Tuning a nanobody against a YCII-related domain-containing protein

The nanobody covers a mostly helical surface of a YCII-related domain-containing protein from Actinomycetes, together with adjoining loops and a little of one strand. The structures and binding effects described here may be believable, but all are computed rather than measured.

Target sequence: MRYCLLMHYQEGTEVGLTEEDMAPAMAAFQQYADDLSAAGVLIDTEVLESVVATTTVTAHSGTPEIQDGPFADTKEKLGGIFVIEVDNLDEALKWAQRNPANGWGWIEIRPVARTYAADRGWYNP

Starting nanobody: ELQLVESGGGLVQAGGSLTVSCAASGRNLRIYAMGWSRQAPGKERELVAGIRGNGSTYYADSVKGRFTISRDNAKNTLYLQMNSLKPEDTAMYYCAALYIFDLDFDELESYEYWGQGTQVTVSG

Backbone model:
């Protein structure tokens, strides 16, 4: 089964952390990604830029609208994802509990309903 | 460099209460998980409480329900509220920290930064 591990946390720059303060996070996420890859369960991962780099697009009014910034202003921001392939939720929980963002944030585990591949189209993973 | 300075220790009667504090300087406390350890005379150091950046806490069984760890990130300060104190709580109390990305905040050996300690003495 495929799961998204969604990392939610306060951004370091919003709470007065410097680049030097945040540098150890990259080493921790490198080790975590390497562990997932070595176990053969890592599908994809992305760590996002700050929400201030967000552009939001909608056409709810009938025409395209573009907004600087996120759709919602929340204390904890979506900061990144890991997509993993494991047998069940219990295995996904073990990996989520090892995620470095647990130290200051929250990890949401969501099963993937559908995924896309160019040679298959949409399918249930 | 992160520096930790404890204060608020003293003499208190059994059954009493005391709050110890730890002032952090040199680094923003938000990048650390924080903890309190203690060492009684002739005993090994014991981790009594820990707190992550997301508010998750750890307590040793010997202090559960009596001690409360808290942090004020705006003041760069850690607290330990100690209630229902017993003579066996007599110890030097040390503030400790480890990088928030190290998840082992409930393991004494994981803490890398230490204060000088503050003495708590429980009489009676």
């Amino acid at each position: 089964m495929r799961y998204c591990l969604l990392m939610h946390y306060q951004e370091g720059t919003e709470v007065g952390l410097t680049e030097e303060d945040m540098a150890p996070a990259m080493a921790a996420f490198q080790q975590y990604a390497d562990d997932l890859s070595a176990a053969g369960v890592l599908i994809d991962t992305e760590v996002l830029e700050s929400v201030v780099a967000t552009t939001t697009v909608t056409a709810h009014s009938g025409t395209p609208e573009i907004q600087d910034g996120p759709f919602a202003d929340t204390k904890e921001k979506l900061g990144g994802i890991f997509v993993i392939e494991v047998d069940n939720l219990d295995e996904a929980l073990k990996w989520a509990q090892r995620n470095p963002a647990n130290g200051w944030g929250w990890i949401e585990i969501r099963p993937v309903a559908r995924t896309y591949a160019a040679d298959r189209g949409w399918y249930n993973p | 460099e992160l520096q930790l300075v404890e204060s608020g220790g003293g003499l208190v009667q059994a059954g009493g209460s005391l709050t110890v504090s730890c002032a952090a300087s040199g680094r923003n406390l938000r990048i650390y998980a924080m903890g309190w350890s203690r060492q009684a005379p002739g005993k090994e150091r014991e981790l009594v409480a820990g707190i992550r950046g997301n508010g998750s806490t750890y307590y040793a069984d010997s202090v559960k329900g009596r001690f409360t760890i808290s942090r004020d990130n705006a003041k760069n300060t850690l607290y330990l509220q100690m209630n229902s104190l017993k003579p066996e709580d007599t110890a030097m109390y040390y503030c400790a920290a480890l990088y928030i990305f190290d998840l082992d905040f409930d393991e004494l050996e994981s803490y890398e930064y230490w204060g000088q300690g503050t003495q708590v003495t429980v009489s009676g």

Numbering runs sequentially along each chain, not by an antibody scheme. Each round mutates the template, the best nanobody so far, in its binding loops CDR1, CDR2 and CDR3. Mutated residues are always the binder's, and the partners they touch are the target's.

In CDR1, Asn28 rests against target Leu17, while Arg52 in CDR2 grazes Asn102 and Gly103. What do N28K and R52T do? Predicted binding is about the same, so the template stays. Lys28 trades the Leu17 contact for a hydrogen bond to the Gly16 backbone, perhaps an even exchange, and Thr52 grazes only Gly103.

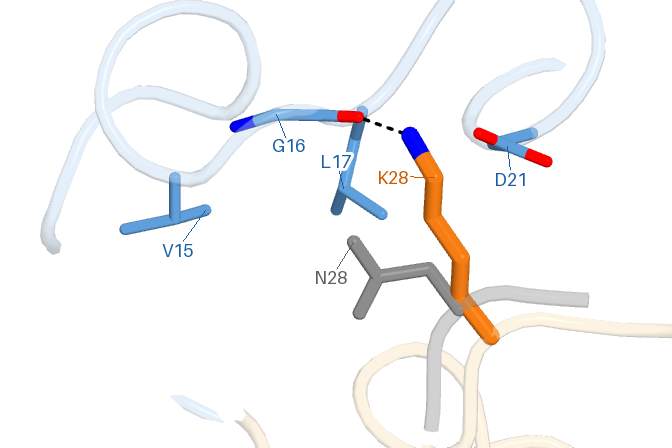
N28K beside target Val15, Gly16, Leu17 and Asp21, with the old side chain gray, the new one orange and target residues blue. Throughout, dashed lines are the polar contacts of just the one model drawn; the text goes by what most predictions agree on, which may be fewer bonds.

Ile100 in CDR3 touches target Gly103 and Trp104. What if I100P joins R52M, at the position grazing Asn102 and Gly103? There is little change in predicted binding, and neither is kept. Pro100 meets Pro24 instead and Met52 grazes the same pair, suggesting that contact is merely redistributed.

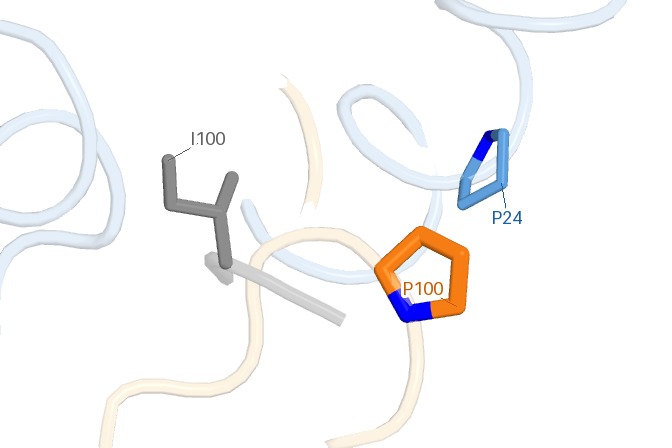
I100P near target Pro24, with the old binder laid onto the new pose.

Phe101 in CDR3 lies against target Pro24, Ala25, Ala28 and Trp104, while Ser56 in CDR2 has no lasting partner. How do S56G and F101W fare? Predicted binding is stronger, and this becomes the template. Trp101 reaches Met22 in place of Trp104, and Gly56 stays unengaged. The broader ring may cover the nonpolar helix face better, though the two mutations are not tested separately.

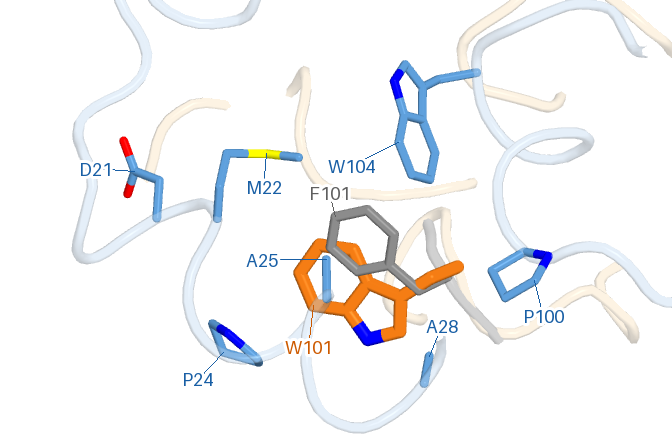
F101W with target Met22, Pro24, Ala25, Ala28 and Trp104.

Leu103 in CDR3 nestles against target Arg98, Pro100 and Asn102, and Asn28 touches Leu17. What follows from N28H and L103N? The pair makes predicted binding far weaker and is dropped. The complex cannot be modelled reliably, so no contacts explain the loss.

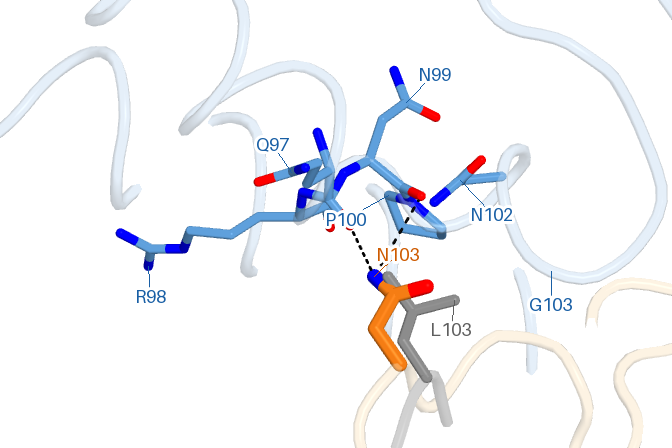
L103N with target Arg98, Pro100 and Asn102.

Arg27 in CDR1 forms a salt bridge with target Asp21, and Gly53 in CDR2 shares a backbone hydrogen bond with Gly103. What about R27E with G53P? Predicted binding weakens, and the template stands. Both positions lose their partners, probably because glutamate repels aspartate, while proline restricts the backbone and lacks an amide hydrogen.

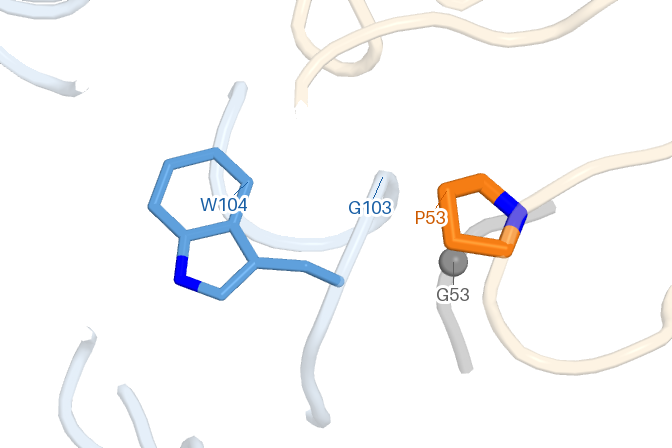
G53P beside target Gly103 and Trp104.

Arg30 in CDR1 leans on target Val15 and Leu17, and Arg52 still skims Asn102 and Gly103. How do R30A and R52T compare? They give stronger predicted binding and are carried forward. Ala30 keeps both partners, and Thr52 skims Gly103. Binder Asn28 gains hydrogen bonds to the Val15 and Gly16 backbone, and binder Trp101 reaches Trp104. A smaller residue at position 30 may let CDR1 settle closer.

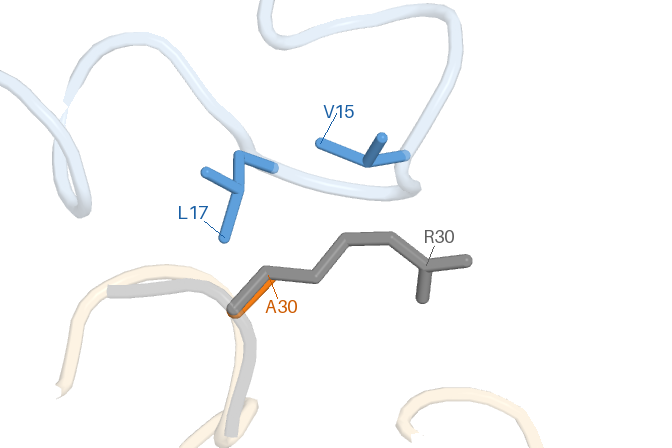
R30A against target Val15 and Leu17.

Asn54 in CDR2 hydrogen-bonds to the target backbone at Asn102, Gly103 and Gly105 and touches Trp104 and Trp106, while Asn28 holds Val15, Gly16 and Leu17. What comes of N28H and N54T? Predicted binding is far weaker, so both are discarded. His28 retains only Leu17, and Thr54 only Trp104. The asparagine amides seem well placed for backbone bonds that these replacements miss.

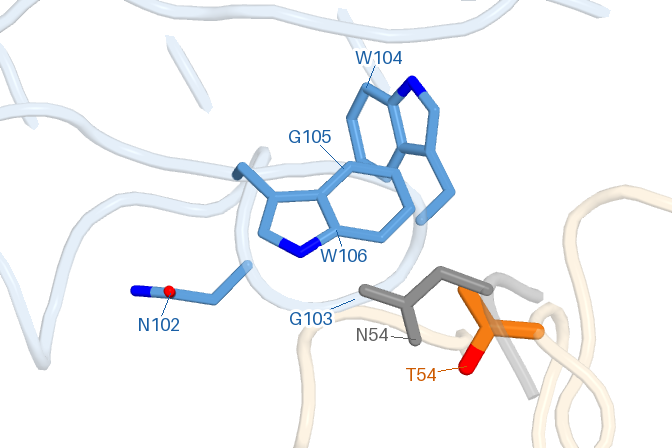
N54T beside target Asn102 through Trp106.

Ala30 touches target Val15 and Leu17, and Trp101 spans Met22, Pro24, Ala25, Ala28 and Trp104. What happens on reverting them with A30R and W101F? The result is weaker predicted binding, and the template holds. Phe101 gains Pro100 but misses Met22 and Trp104. Arg30 keeps its partners, yet binder Asn28 loses its hydrogen bonds, supporting the idea that arginine hinders its neighbor.

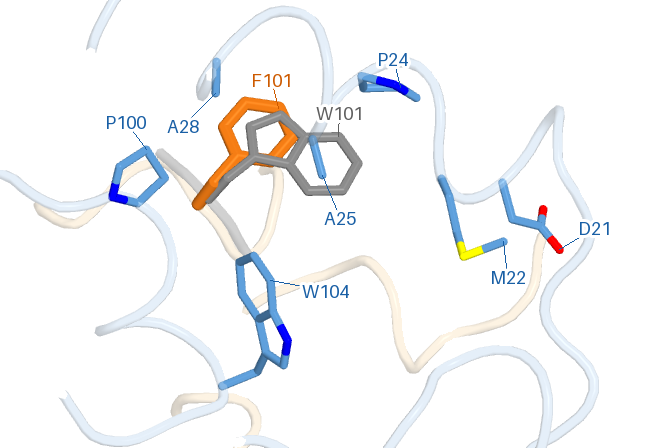
W101F with target Met22, Pro24, Ala25, Ala28, Pro100 and Trp104.

Leu98 in CDR3 has no consistent partner, whereas Leu103 meets target Arg98, Pro100 and Asn102. Where do L98I and L103G lead? Predicted binding becomes much weaker, and neither is retained. Neither new residue engages the target, and CDR1 loses contacts too. Glycine presumably leaves bare the patch that leucine covered.

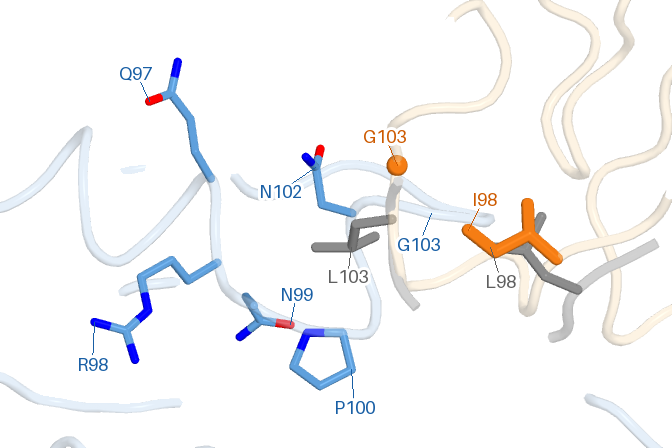
L103G and L98I with target Arg98, Pro100 and Asn102.

Suppose L103G, at that same patch, comes instead with A30M, where alanine touches target Val15 and Leu17? Again predicted binding is far weaker, leaving the template unchanged. Met30 adds Gln10, but Gly103 of the binder holds nothing. The missing leucine, common to both rounds, is the likely cause.

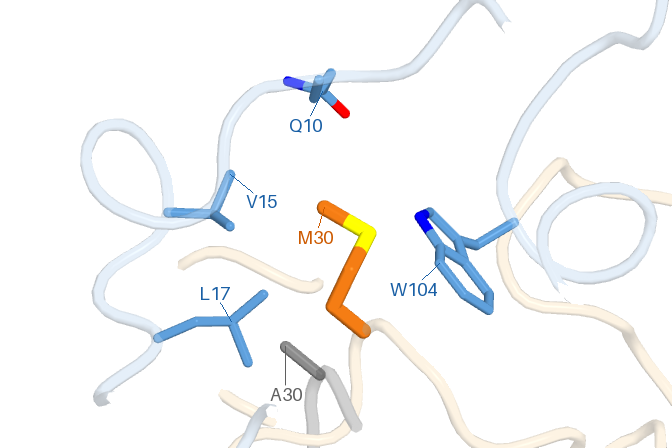
A30M with target Gln10, Val15, Leu17 and Trp104.

Ile31 in CDR1 sits against target Leu17 and Asp21, and Thr52 brushes Gly103. What is the effect of I31L and T52L? Predicted binding strengthens, making this the new template. Leu31 keeps the same partners, while Leu52 rests fully on Gly103. Glycine leaves its backbone open to a nonpolar side chain, which may explain the gain, although either mutation could contribute.

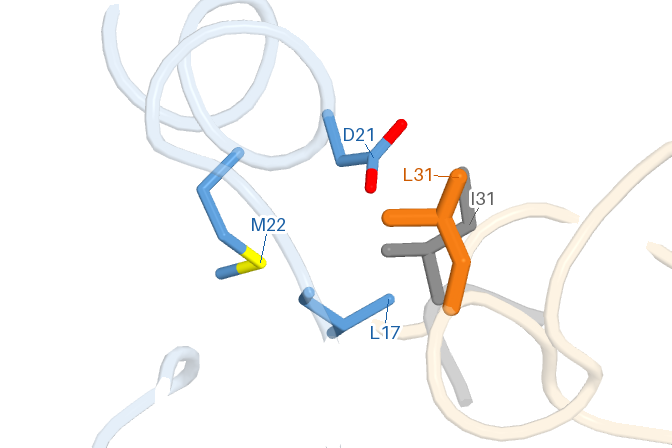
I31L with target Leu17, Asp21 and Met22.

Asn28 bonds to target Val15 and Gly16 and touches Leu17, and Leu103 covers Arg98, Pro100 and Asn102. How do N28M and L103F perform? This variant has weaker predicted binding and is set aside. Phe103 adds Asn99 and Gly103, while Met28 touches Gly16 and Leu17 without hydrogen bonds. The lost bonds may outweigh the wider contact.

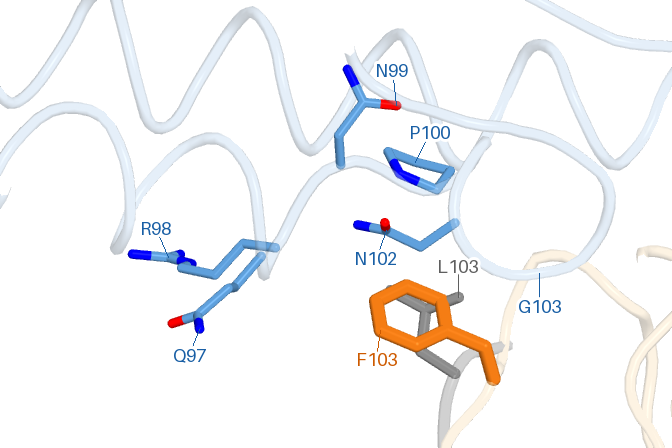
L103F beside target Arg98, Asn99, Pro100, Asn102 and Gly103.

Asn54 bonds to target Asn102 and Gly105 beside Trp104 and Trp106, and Leu103 occupies the Pro100 patch. What do N54F and L103H bring? Much weaker predicted binding keeps the template in place. His103 hydrogen-bonds to the backbone of Gln97, Arg98 and Asn99 but leaves Pro100 and Asn102, and Phe54 merely touches Val15 and Trp104. The new bonds apparently cannot replace what is lost.

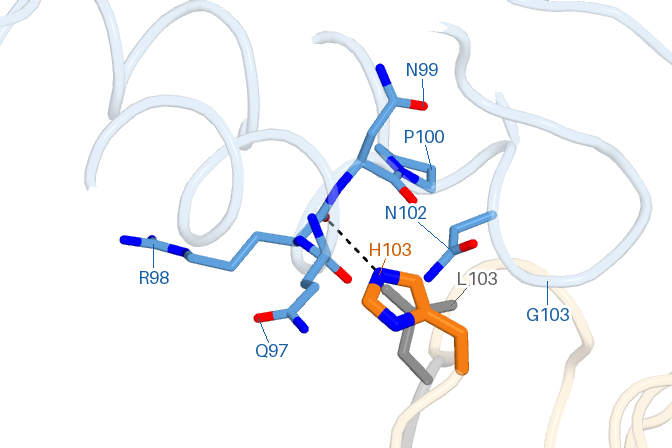
L103H with target Gln97, Arg98, Asn99 and Pro100.

With Asn54 bonded to target Asn102 and Gly105, and Ile100 touching Trp104, what do N54H and I100F change? Predicted binding is far weaker, and the pair is dropped. His54 keeps both bonds and Phe100 adds Leu17 and Met22, but binder Leu52 and Gly53 lose hold of target Gly103. The larger rings may displace CDR2, though the contacts hardly explain so large a loss.

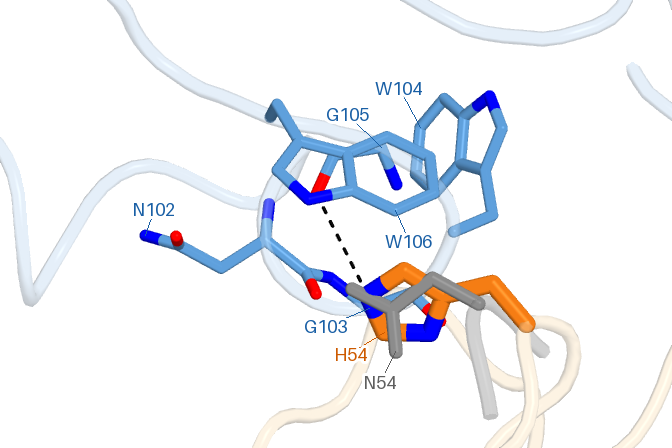
N54H beside target Asn102 through Trp106.

Leu31 touches target Leu17 and Asp21, and Leu103 lies on Arg98, Pro100 and Asn102. What results from L31F with L103D? The template stays, as predicted binding is much weaker. Phe31 adds Met22, Ala25 and Trp104, but Asp103 finds no stable partner and binder Arg27 loses its salt bridge. A carboxylate probably prefers water to this patch, despite the target's nearby arginine.

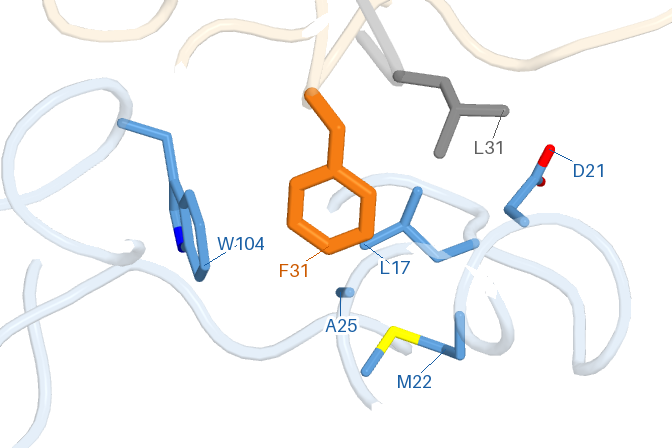
L31F with target Leu17, Asp21, Met22, Ala25 and Trp104.

Ala30 meets target Val15 and Leu17, and Trp101 covers the helix face around Ala25 along with Trp104. How do A30I and W101H turn out? They leave predicted binding far weaker and are not kept. Ile30 holds the same partners, but His101 touches only Ala28, suggesting that its ring is too small and polar for this surface.

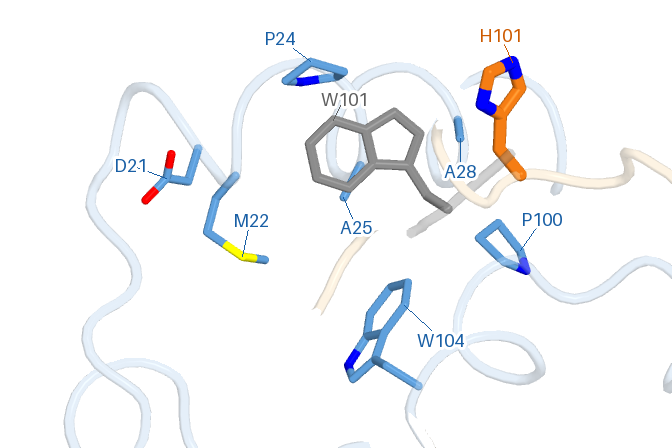
W101H with target Met22, Pro24, Ala25, Ala28 and Trp104.

The best design overall is the template from round eleven, which differs from the start by R30A, I31L, R52L, S56G and F101W. Its predicted binding is far stronger than the starting nanobody's, and its interface is modelled with confidence.

Final nanobody: ELQLVESGGGLVQAGGSLTVSCAASGRNLALYAMGWSRQAPGKERELVAGILGNGGTYYADSVKGRFTISRDNAKNTLYLQMNSLKPEDTAMYYCAALYIWDLDFDELESYEYWGQGTQVTVSG

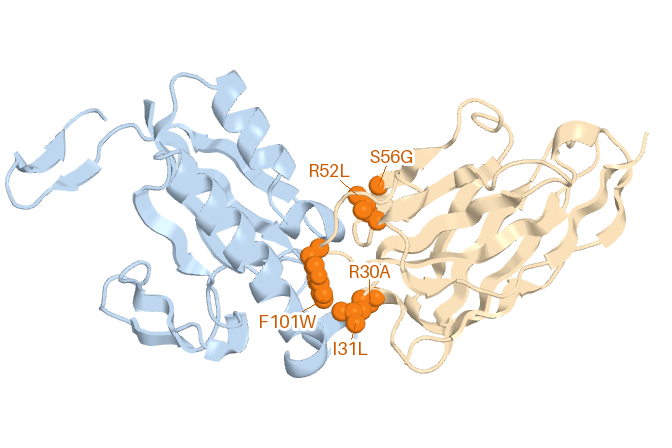
The whole final complex, with the target pale blue, the binder pale orange and side chains that differ from the start as orange spheres.

Against this target, the predictions favor nonpolar cover combined with hydrogen bonds to exposed backbone. In CDR3, that means tryptophan at 101 across the helix face, leucine at 103 on the target's Pro100 patch and isoleucine at 100 against Trp104. In CDR2, they favor leucine at 52 and glycine at 53 beside target Gly103, with asparagine at 54 bonding to Asn102 and Gly105. In CDR1, they favor arginine at 27 opposite target Asp21, asparagine at 28 bonding to Val15 and Gly16, and alanine at 30 and leucine at 31 around Leu17.

Because the mutations come in pairs, individual blame is an inference. Still, the predictions argue against glycine or polar residues at binder position 103, smaller rings at 101, replacing the asparagines at 28 and 54, and combining an acid at 27 with proline at 53. Bulk that adds contacts while disturbing backbone hydrogen bonds is also disfavored.